The starting design is a 72-residue helical minibinder that lays its second and third helices across the β-strands of its target, an XRE family transcriptional regulator from Streptomyces.

Target sequence: MELAQEVGERLRRLRQGCGLSLSELARRSGVGKGTLSELETGRRNPTLETLYALTTALEAPLSTVVGPAPVQGAAVHAVLTDRVQDAAAVSEVYRIRIQSGAVQRSAAHVPGTEEHLLVFSGTARVGPASAPFEVSPGGHARWAADVPHQYEAVGRDVEGLLVVRYPVE

Starting design: SKEEKEFKKLFKEYIEKAEEILKKKEAEGDDDVEDHLKILKELKEILKEDFIEIPPPRIMANIAKNFLEFIE

A model of the two together, with the target as the first chain:
Amino acid sequence: MELAQEVGERLRRLRQGCGLSLSELARRSGVGKGTLSELETGRRNPTLETLYALTTALEAPLSTVVGPAPVQGAAVHAVLTDRVQDAAAVSEVYRIRIQSGAVQRSAAHVPGTEEHLLVFSGTARVGPASAPFEVSPGGHARWAADVPHQYEAVGRDVEGLLVVRYPVE
Amino acid sequence: SKEEKEFKKLFKEYIEKAEEILKKKEAEGDDDVEDHLKILKELKEILKEDFIEIPPPRIMANIAKNFLEFIE
Repeated sequence: MELAQEVGERLRRLRQGCGLSLSELARRSGVGKGTLSELETGRRNPTLETLYALTTALEAPLSTVVGPAPVQGAAVHAVLTDRVQDAAAVSEVYRIRIQSGAVQRSAAHVPGTEEHLLVFSGTARVGPASAPFEVSPGGHARWAADVPHQYEAVGRDVEGLLVVRYPVE
Repeated sequence: SKEEKEFKKLFKEYIEKAEEILKKKEAEGDDDVEDHLKILKELKEILKEDFIEIPPPRIMANIAKNFLEFIE
């Protein structure tokens, strides 16, 4: 399983580069120390939720640890298709499917992060958890992703593109 | 830059191919064509930055490529 090994190596490098022990990262992220150890050694397949918890605690974009292999969360299947850094931001483009029947809930990303969704098919219910809104086929939206936010398919699965934009300080 | 010019050219090429596919689907009576034409219209307006405030040409080209692959 190439995902788990690649993610583990990148995660360990990022953690060590920040000067954090496994215990300190576990405390900051809310991810169990045992789970973190298994992730870093490639013994556990990561979920989207766990990777965001870790990268947010490390103040890094998700793409710092995620390569082109698919990542699955509770409702969202995501494939990183590109990552671009310019003077203003790191931008990540994901091809996503939002699976009906569940809600993908995300904790706040690093400050200033925005997300943009373009819907190819289906109707998405997305945005801040306190005030989600619908995006119909052919529509697009943006929202602040540095607050708790969510993704849900209304009725049938949603296919689309998600752009995550992290401002560069 | 040379790289930015190349991505802008790719964006235009992907949009033109998507237009050709959608004209064919429209002639065939495809049920999804109206939604796809709406997406195409939004992609053509992407330079007005309605979707992403200042999208780099590489991101623009990637979005158009993914749309083209979706409708093919």

All structures and effects on binding described here are computed, not measured.

On the binder's second helix, Asp35 and Lys38 rest against target Pro137 and Gly138 respectively, and Ile39 covers target Leu118, Phe120 and Gly138. Binder Glu42 hydrogen-bonds to target His140, which Phe51 also touches from a binder loop. On the third helix, Arg58 forms a salt bridge with target Asp82, Ile59 lies on target Val84, Ser91 and Val93, and Asn62 hydrogen-bonds to target Thr81. Further along, binder Ile63 and Asn66 meet target Leu161, while Phe67 and Phe70 meet target Phe120.

The first trial changes binder Asp35 to Phe, Asp50 to Glu and Phe70 to Asp. The predicted effect is strongly negative. The variant cannot be placed reliably on the target, so its contacts are unknown. Replacing the ring that lay against target Phe120 and Glu159 with a carboxylate could both remove packing and introduce repulsion, but the trial does not separate this from the other changes.

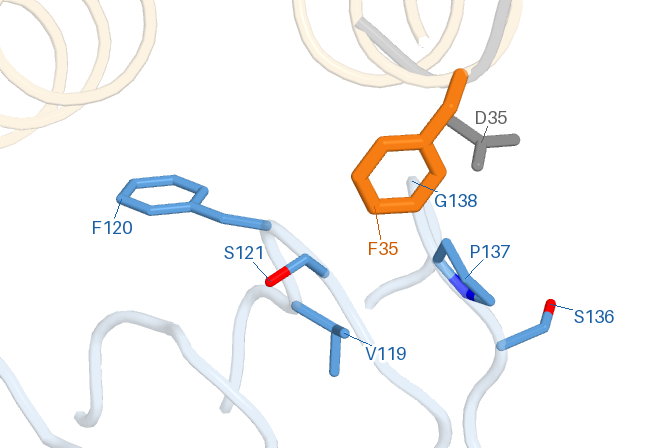
Asp35 to Phe, overlaid on the earlier pose near target Phe120, Pro137 and Gly138, with the old side chain gray, the new one orange and target residues blue. Here and below, any dashes link polar atoms that lie close in one sampled model; the text follows the consensus of the predictions, so the two can differ.

Changing binder Asp50 to Thr, in the second trial, leaves the prediction essentially unchanged. Neither side chain makes lasting contact with the target from this loop position, which probably explains why the charge is dispensable. The starting design is retained.

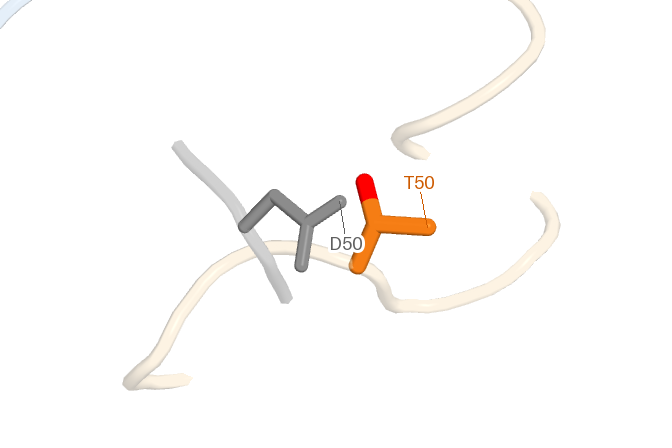
Asp50 to Thr, with no target residue near enough to be drawn.

The third trial combines Asp35 to Trp, Asn62 to Tyr and Asn66 to Asp in the binder, and is strongly disfavored by the calculation. No dependable binding arrangement emerges. Tyrosine is unlikely to reproduce the hydrogen bonding of Asn62 to target Thr81, aspartate would put a charge beside target Leu161, and tryptophan needs far more room at target Pro137. Any of these could contribute.

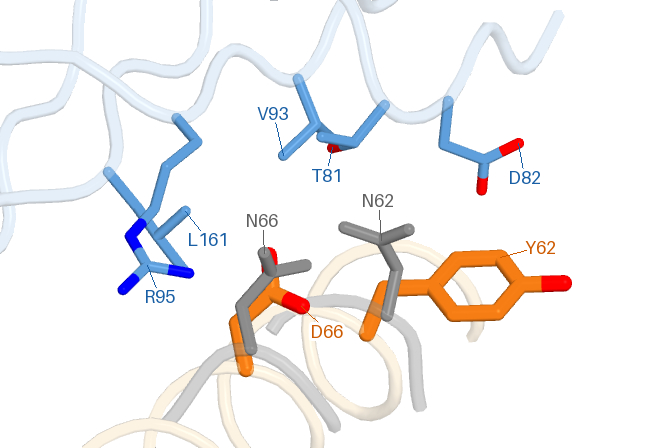
Asn66 to Asp and Asn62 to Tyr, near target Thr81, Asp82, Arg95 and Leu161.

In the fourth trial, binder Asn62 to Lys has a negative predicted effect. The lysine gives up hydrogen bonding to target Thr81 and forms a salt bridge with target Asp82. Meanwhile, binder Arg58 loses its own bridge to that aspartate, and Ile59 comes away from target Val93. The new charge pair thus appears to displace an existing one, with further losses around it.

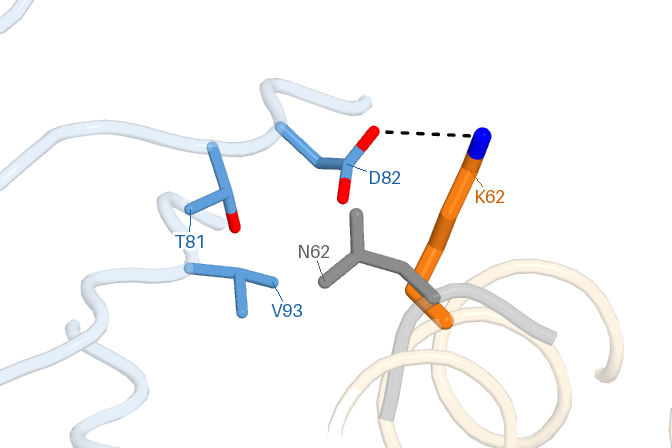
Asn62 to Lys, beside target Thr81, Asp82 and Val93.

The fifth trial changes binder Glu42 to Arg, Asn66 to Thr and Phe70 to Leu. The calculation disfavors this heavily and finds no trustworthy placement for the binder. The original residues touch target His140, Leu161, and Phe120 with Glu159, respectively, so several parts of the interface are altered together and the loss cannot be assigned to one.

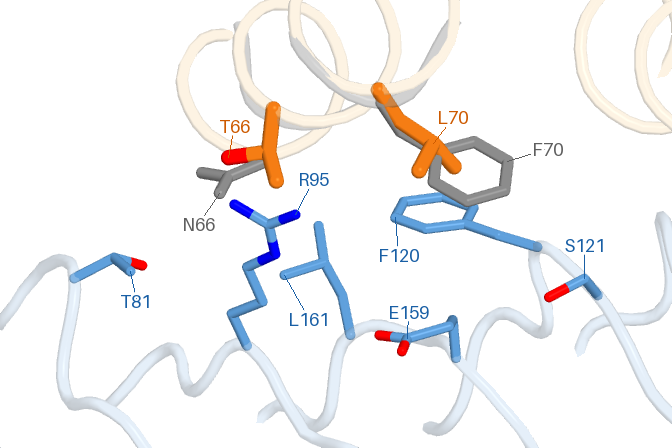
Phe70 to Leu and Asn66 to Thr, near target Phe120, Glu159 and Leu161.

Binder Asn66 to Leu, the sixth trial, is neutral in the calculation. Leucine keeps the contact with target Leu161 and also reaches Thr81, while binder Asn62 loses touch with target Val93. A nonpolar side chain evidently fits here, although gain and loss may offset each other. The change is not carried forward.

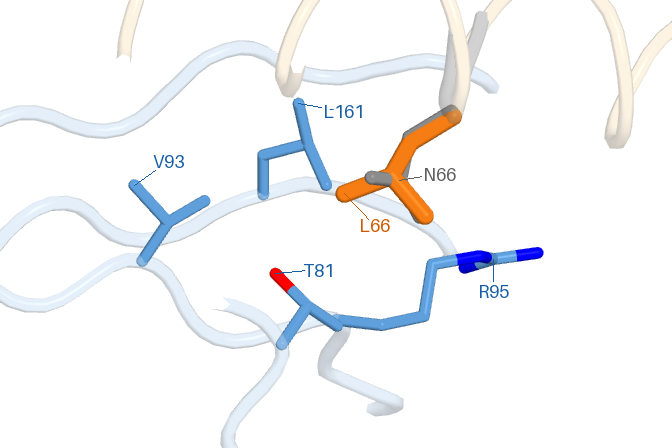
Asn66 to Leu, among target Thr81, Val93, Arg95 and Leu161.

For the seventh trial, binder Arg58 to Leu, the predicted effect is negative. Leucine still lies against target Val84 but cannot form the salt bridge with Asp82, and binder Asn62 again leaves target Val93. Nonpolar contact alone seems insufficient at a position facing an acidic residue.

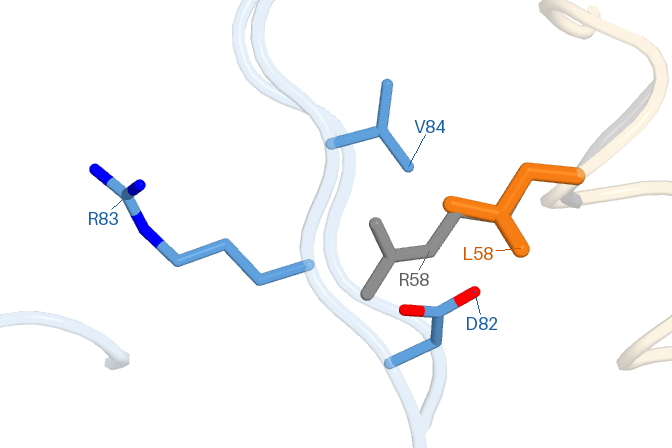
Arg58 to Leu, beside target Asp82, Arg83 and Val84.

The eighth trial changes binder Lys38 to Asn, Arg58 to Lys and Phe67 to Leu, a combination the calculation disfavors. Lys58 preserves the salt bridge with target Asp82 and Leu67 stays on target Phe120, but Asn38 only grazes target Gly138. Binder Leu43 and Ile46 gain contact with target Leu118 and His140 respectively, while Asn62 loses target Val93. Leucine may cover Phe120 less well than a ring does, but these largely preserved contacts offer no clear explanation.

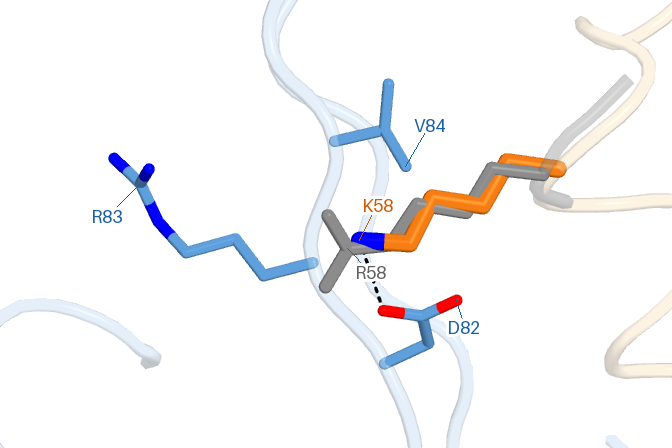
Arg58 to Lys, beside target Asp82, Arg83 and Val84.

The ninth trial changes binder Ile39 to Val, and the predicted effect is positive. Shorter by one carbon, valine leaves target Leu118, keeps Phe120 and Gly138, and picks up Pro137. Elsewhere, binder Asp35 gains a salt bridge with target Arg156, Glu42 meets target Gly138, and Phe70 reaches target Ser121. Packing is lost between binder Lys38, Ile59 and Asn62 and target Gly138, Ser91 and Asp82, respectively.

Because glycine has no side chain, the target's backbone is easily approached at Gly138, and a smaller binder residue plausibly lets the helix settle better there. The Val39 variant becomes the best design so far and the basis for subsequent changes.

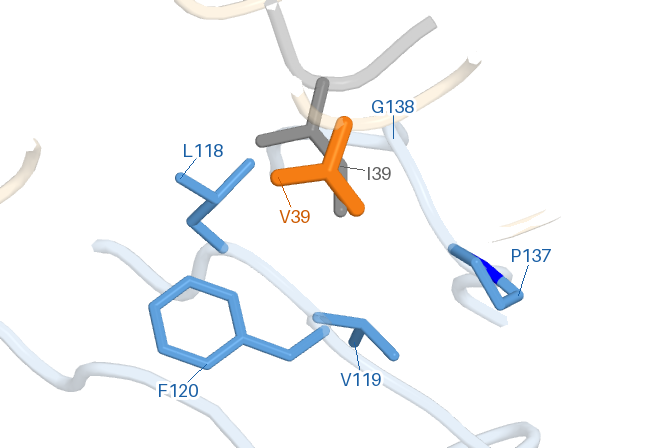
Ile39 to Val, facing target Leu118, Phe120, Pro137 and Gly138.

In the tenth trial, binder Lys38 to Ala makes no appreciable difference to the prediction. In the Val39 design, the lysine merely brushes target Pro137 and Gly138, and alanine does the same. The long charged side chain seems to contribute little, though it stays in the design.

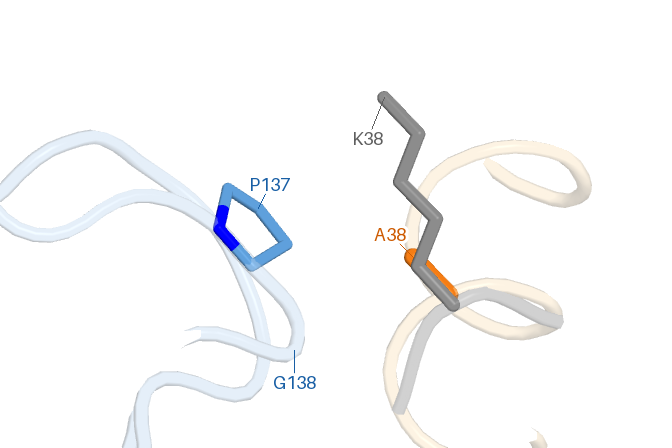
Lys38 to Ala, near target Pro137 and Gly138.

The eleventh trial brings together binder Lys38 to Ile, Glu42 to His and Phe70 to His, with a strongly negative predicted effect. Ile38 remains peripheral, and His42 hydrogen-bonds to the backbone of target Gly138. His70 keeps target Phe120 and Glu159 but loses Ser121. New salt bridges join binder Asp32 to target Arg156 and binder Glu53 to target Arg142, so added polar contacts do not guarantee a better prediction. A more polar ring against Phe120 is one possible cause, though it is not tested alone.

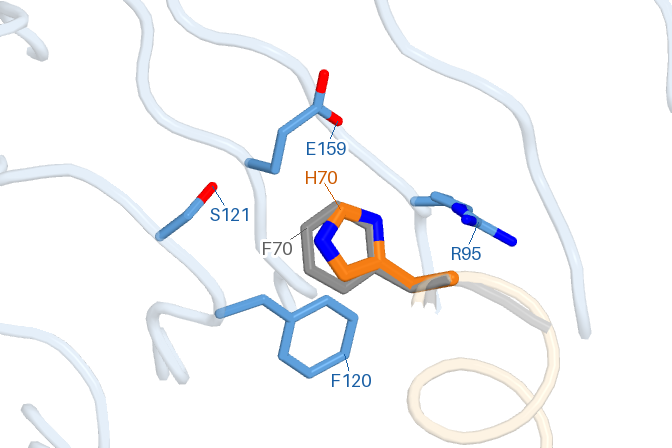
Phe70 to His, among target Arg95, Phe120, Ser121 and Glu159.

The twelfth trial makes the binder change Asn62 to Lys on the Val39 design. It is disfavored by the calculation. As before, lysine trades hydrogen bonding to target Thr81 for a salt bridge with Asp82, and binder Arg58 loses its bridge. Binder Phe70 also leaves target Ser121. Gains between binder Glu53 and target Arg142, and between Ile59 and target Ser91 and Val163, do not compensate. The repetition supports the idea that the two basic side chains compete for Asp82.

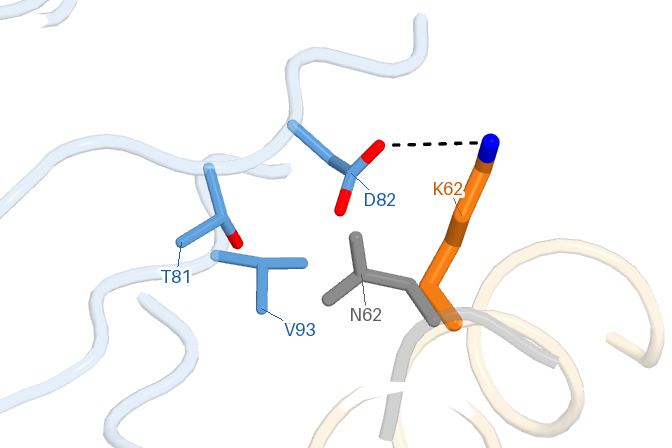
Asn62 to Lys, shown with target Thr81, Asp82 and Val93.

Binder Lys38 to Glu, Glu53 to Gln and Phe67 to Trp make up the thirteenth trial, whose predicted effect is negative. Position 38 still skims target Pro137 and Gly138, position 53 shifts a faint contact from target Arg165 to Arg142, and tryptophan remains on target Phe120. Such similar contacts do not account for the result.

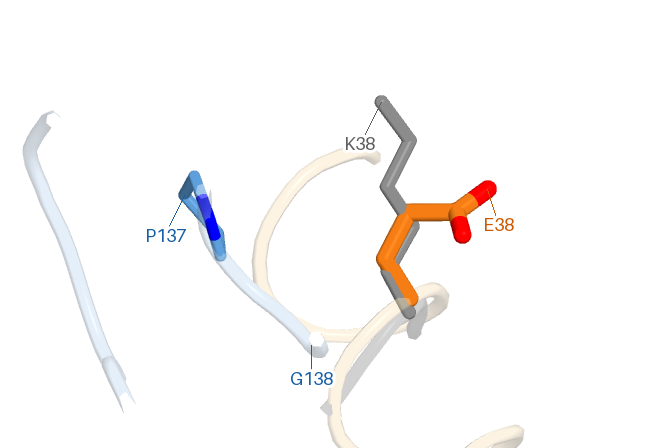
Lys38 to Glu, near target Pro137 and Gly138.

The fourteenth trial changes binder Asn62 to Leu, Asn66 to Glu and Phe67 to Gln. The calculation disfavors it by a wide margin and leaves the binder's position uncertain. Each change is a plausible mismatch: the leucine side chain cannot hydrogen-bond to target Thr81, glutamate brings charge toward target Leu161, and glutamine offers a polar group to target Phe120. Their separate contributions are unknown.

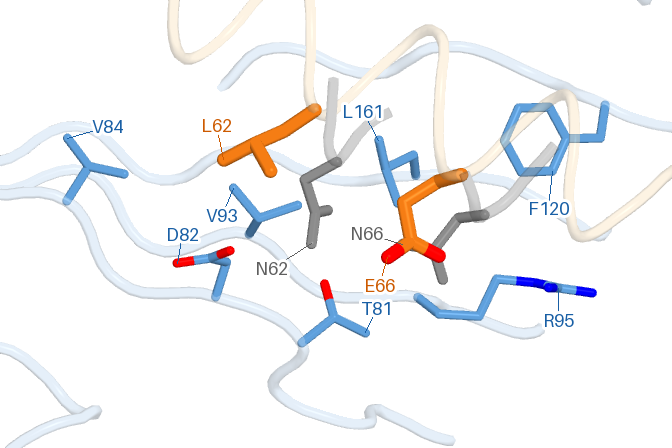
Asn66 to Glu and Asn62 to Leu, near target Thr81, Asp82, Phe120 and Leu161.

With binder Glu42 to Lys, the fifteenth trial, the prediction stays about level. Both side chains lie against target Gly138, and binder Ile59 regains target Ser91. Tolerance of a charge reversal suggests that the acid is not essential here. Glu42 is nevertheless retained.

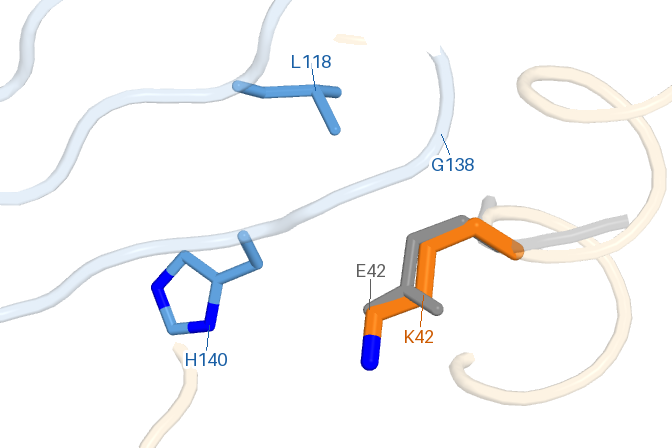
Glu42 to Lys, facing target Leu118, Gly138 and His140.

The sixteenth trial changes binder Asn66 to Phe, and the predicted effect is large and negative. The ring touches target Leu161, as asparagine did. One helical turn away, however, binder Asn62 loses a hydrogen bond to target Thr81 and bonds to Asp82 instead. Since leucine is tolerated at position 66, the likely difficulty is the ring's bulk and rigidity rather than its nonpolar character.

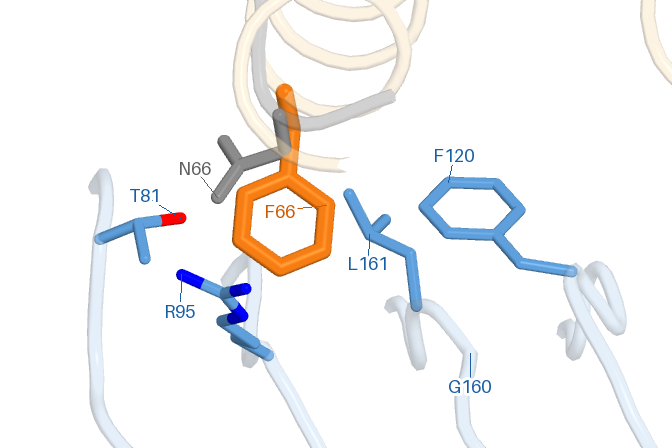
Asn66 to Phe, among target Thr81, Arg95, Phe120 and Leu161.

The seventeenth trial combines binder Pro55 to Ala, Ile63 to Ala and Asn66 to Leu, and is favored by the calculation. Loop position 55 has no persistent target contact before or after. Where Ile63 pressed on target Leu161, alanine only grazes it and Phe120. Leu66 spreads across target Thr81, Arg95, Phe120 and Leu161, whereas asparagine met only Leu161.

Leucine alone was neutral in the starting design, so shrinking position 63 may give it room to reach further. Val39 or the altered loop could also matter, and no single change can be credited. All three are carried into the best design so far.

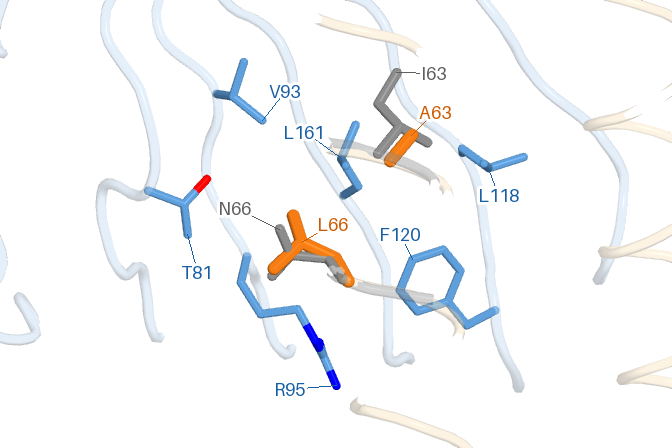
Asn66 to Leu and Ile63 to Ala, facing target Thr81, Arg95, Phe120 and Leu161.

In the eighteenth trial, binder Leu37 to Lys has a neutral predicted effect. Although the position belongs to the second helix, neither side chain engages the target consistently, which fits the lack of response. The change is not kept.

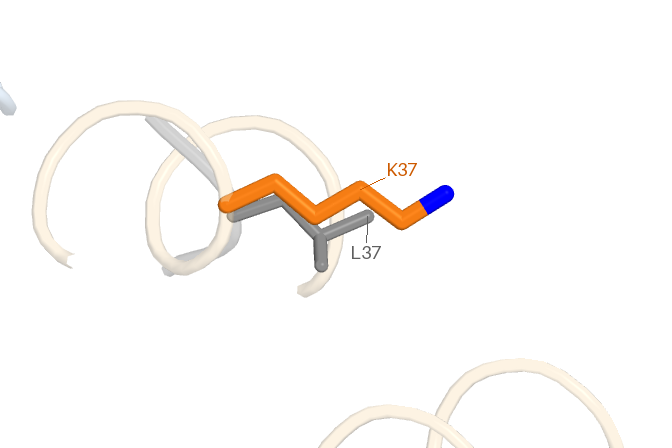
Leu37 to Lys, with no target residue close enough to appear.

The best design overall comes from the seventeenth trial and carries Ile39 to Val, Pro55 to Ala, Ile63 to Ala and Asn66 to Leu. The calculation favors it strongly over the starting design and models its interface with confidence.

Final design: SKEEKEFKKLFKEYIEKAEEILKKKEAEGDDDVEDHLKVLKELKEILKEDFIEIAPPRIMANAAKLFLEFIE

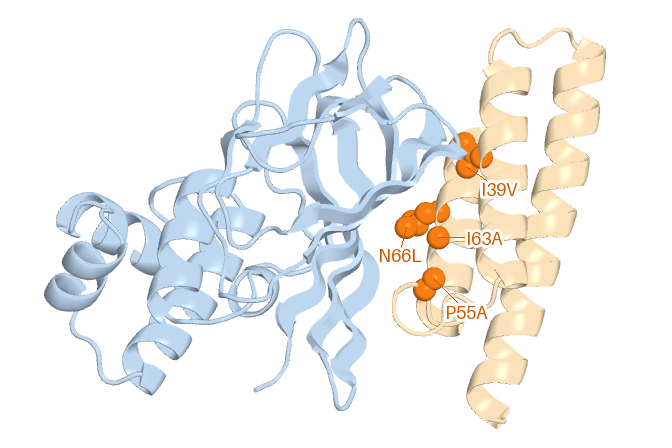
The whole final complex, with the target pale blue, the binder pale orange and the side chains that differ from the start as orange spheres.

Against this target, the predictions favor a binder that covers the nonpolar surface around target Phe120 and Leu161 with side chains of suitable size. Valine is preferred to isoleucine at binder position 39, beside target Pro137 and Gly138. Leucine at 66 is favored in company with alanines at 55 and 63, whereas phenylalanine at 66 is strongly disfavored. Binder Phe67 and Phe70 complete the cover over Phe120; every variant replacing either fares worse in the calculation, although always with other changes present. Binder Leu43, Ile46, Phe51, Ile54 and Ile59 add nonpolar contact in the final model but remain untested.

At the polar part of the site, the predictions favor arginine at binder position 58, paired with target Asp82, and asparagine at 62, hydrogen-bonded to target Thr81. Binder Asp35 pairs with target Arg156, though its contribution is never isolated. Binder positions 37, 38, 42 and 50 tolerate the single changes tried. The predictions argue against removing the charge at 58, placing a competing lysine at 62 or crowding position 66 with a ring, and, less certainly, against putting polar side chains at 67 and 70, opposite target Phe120.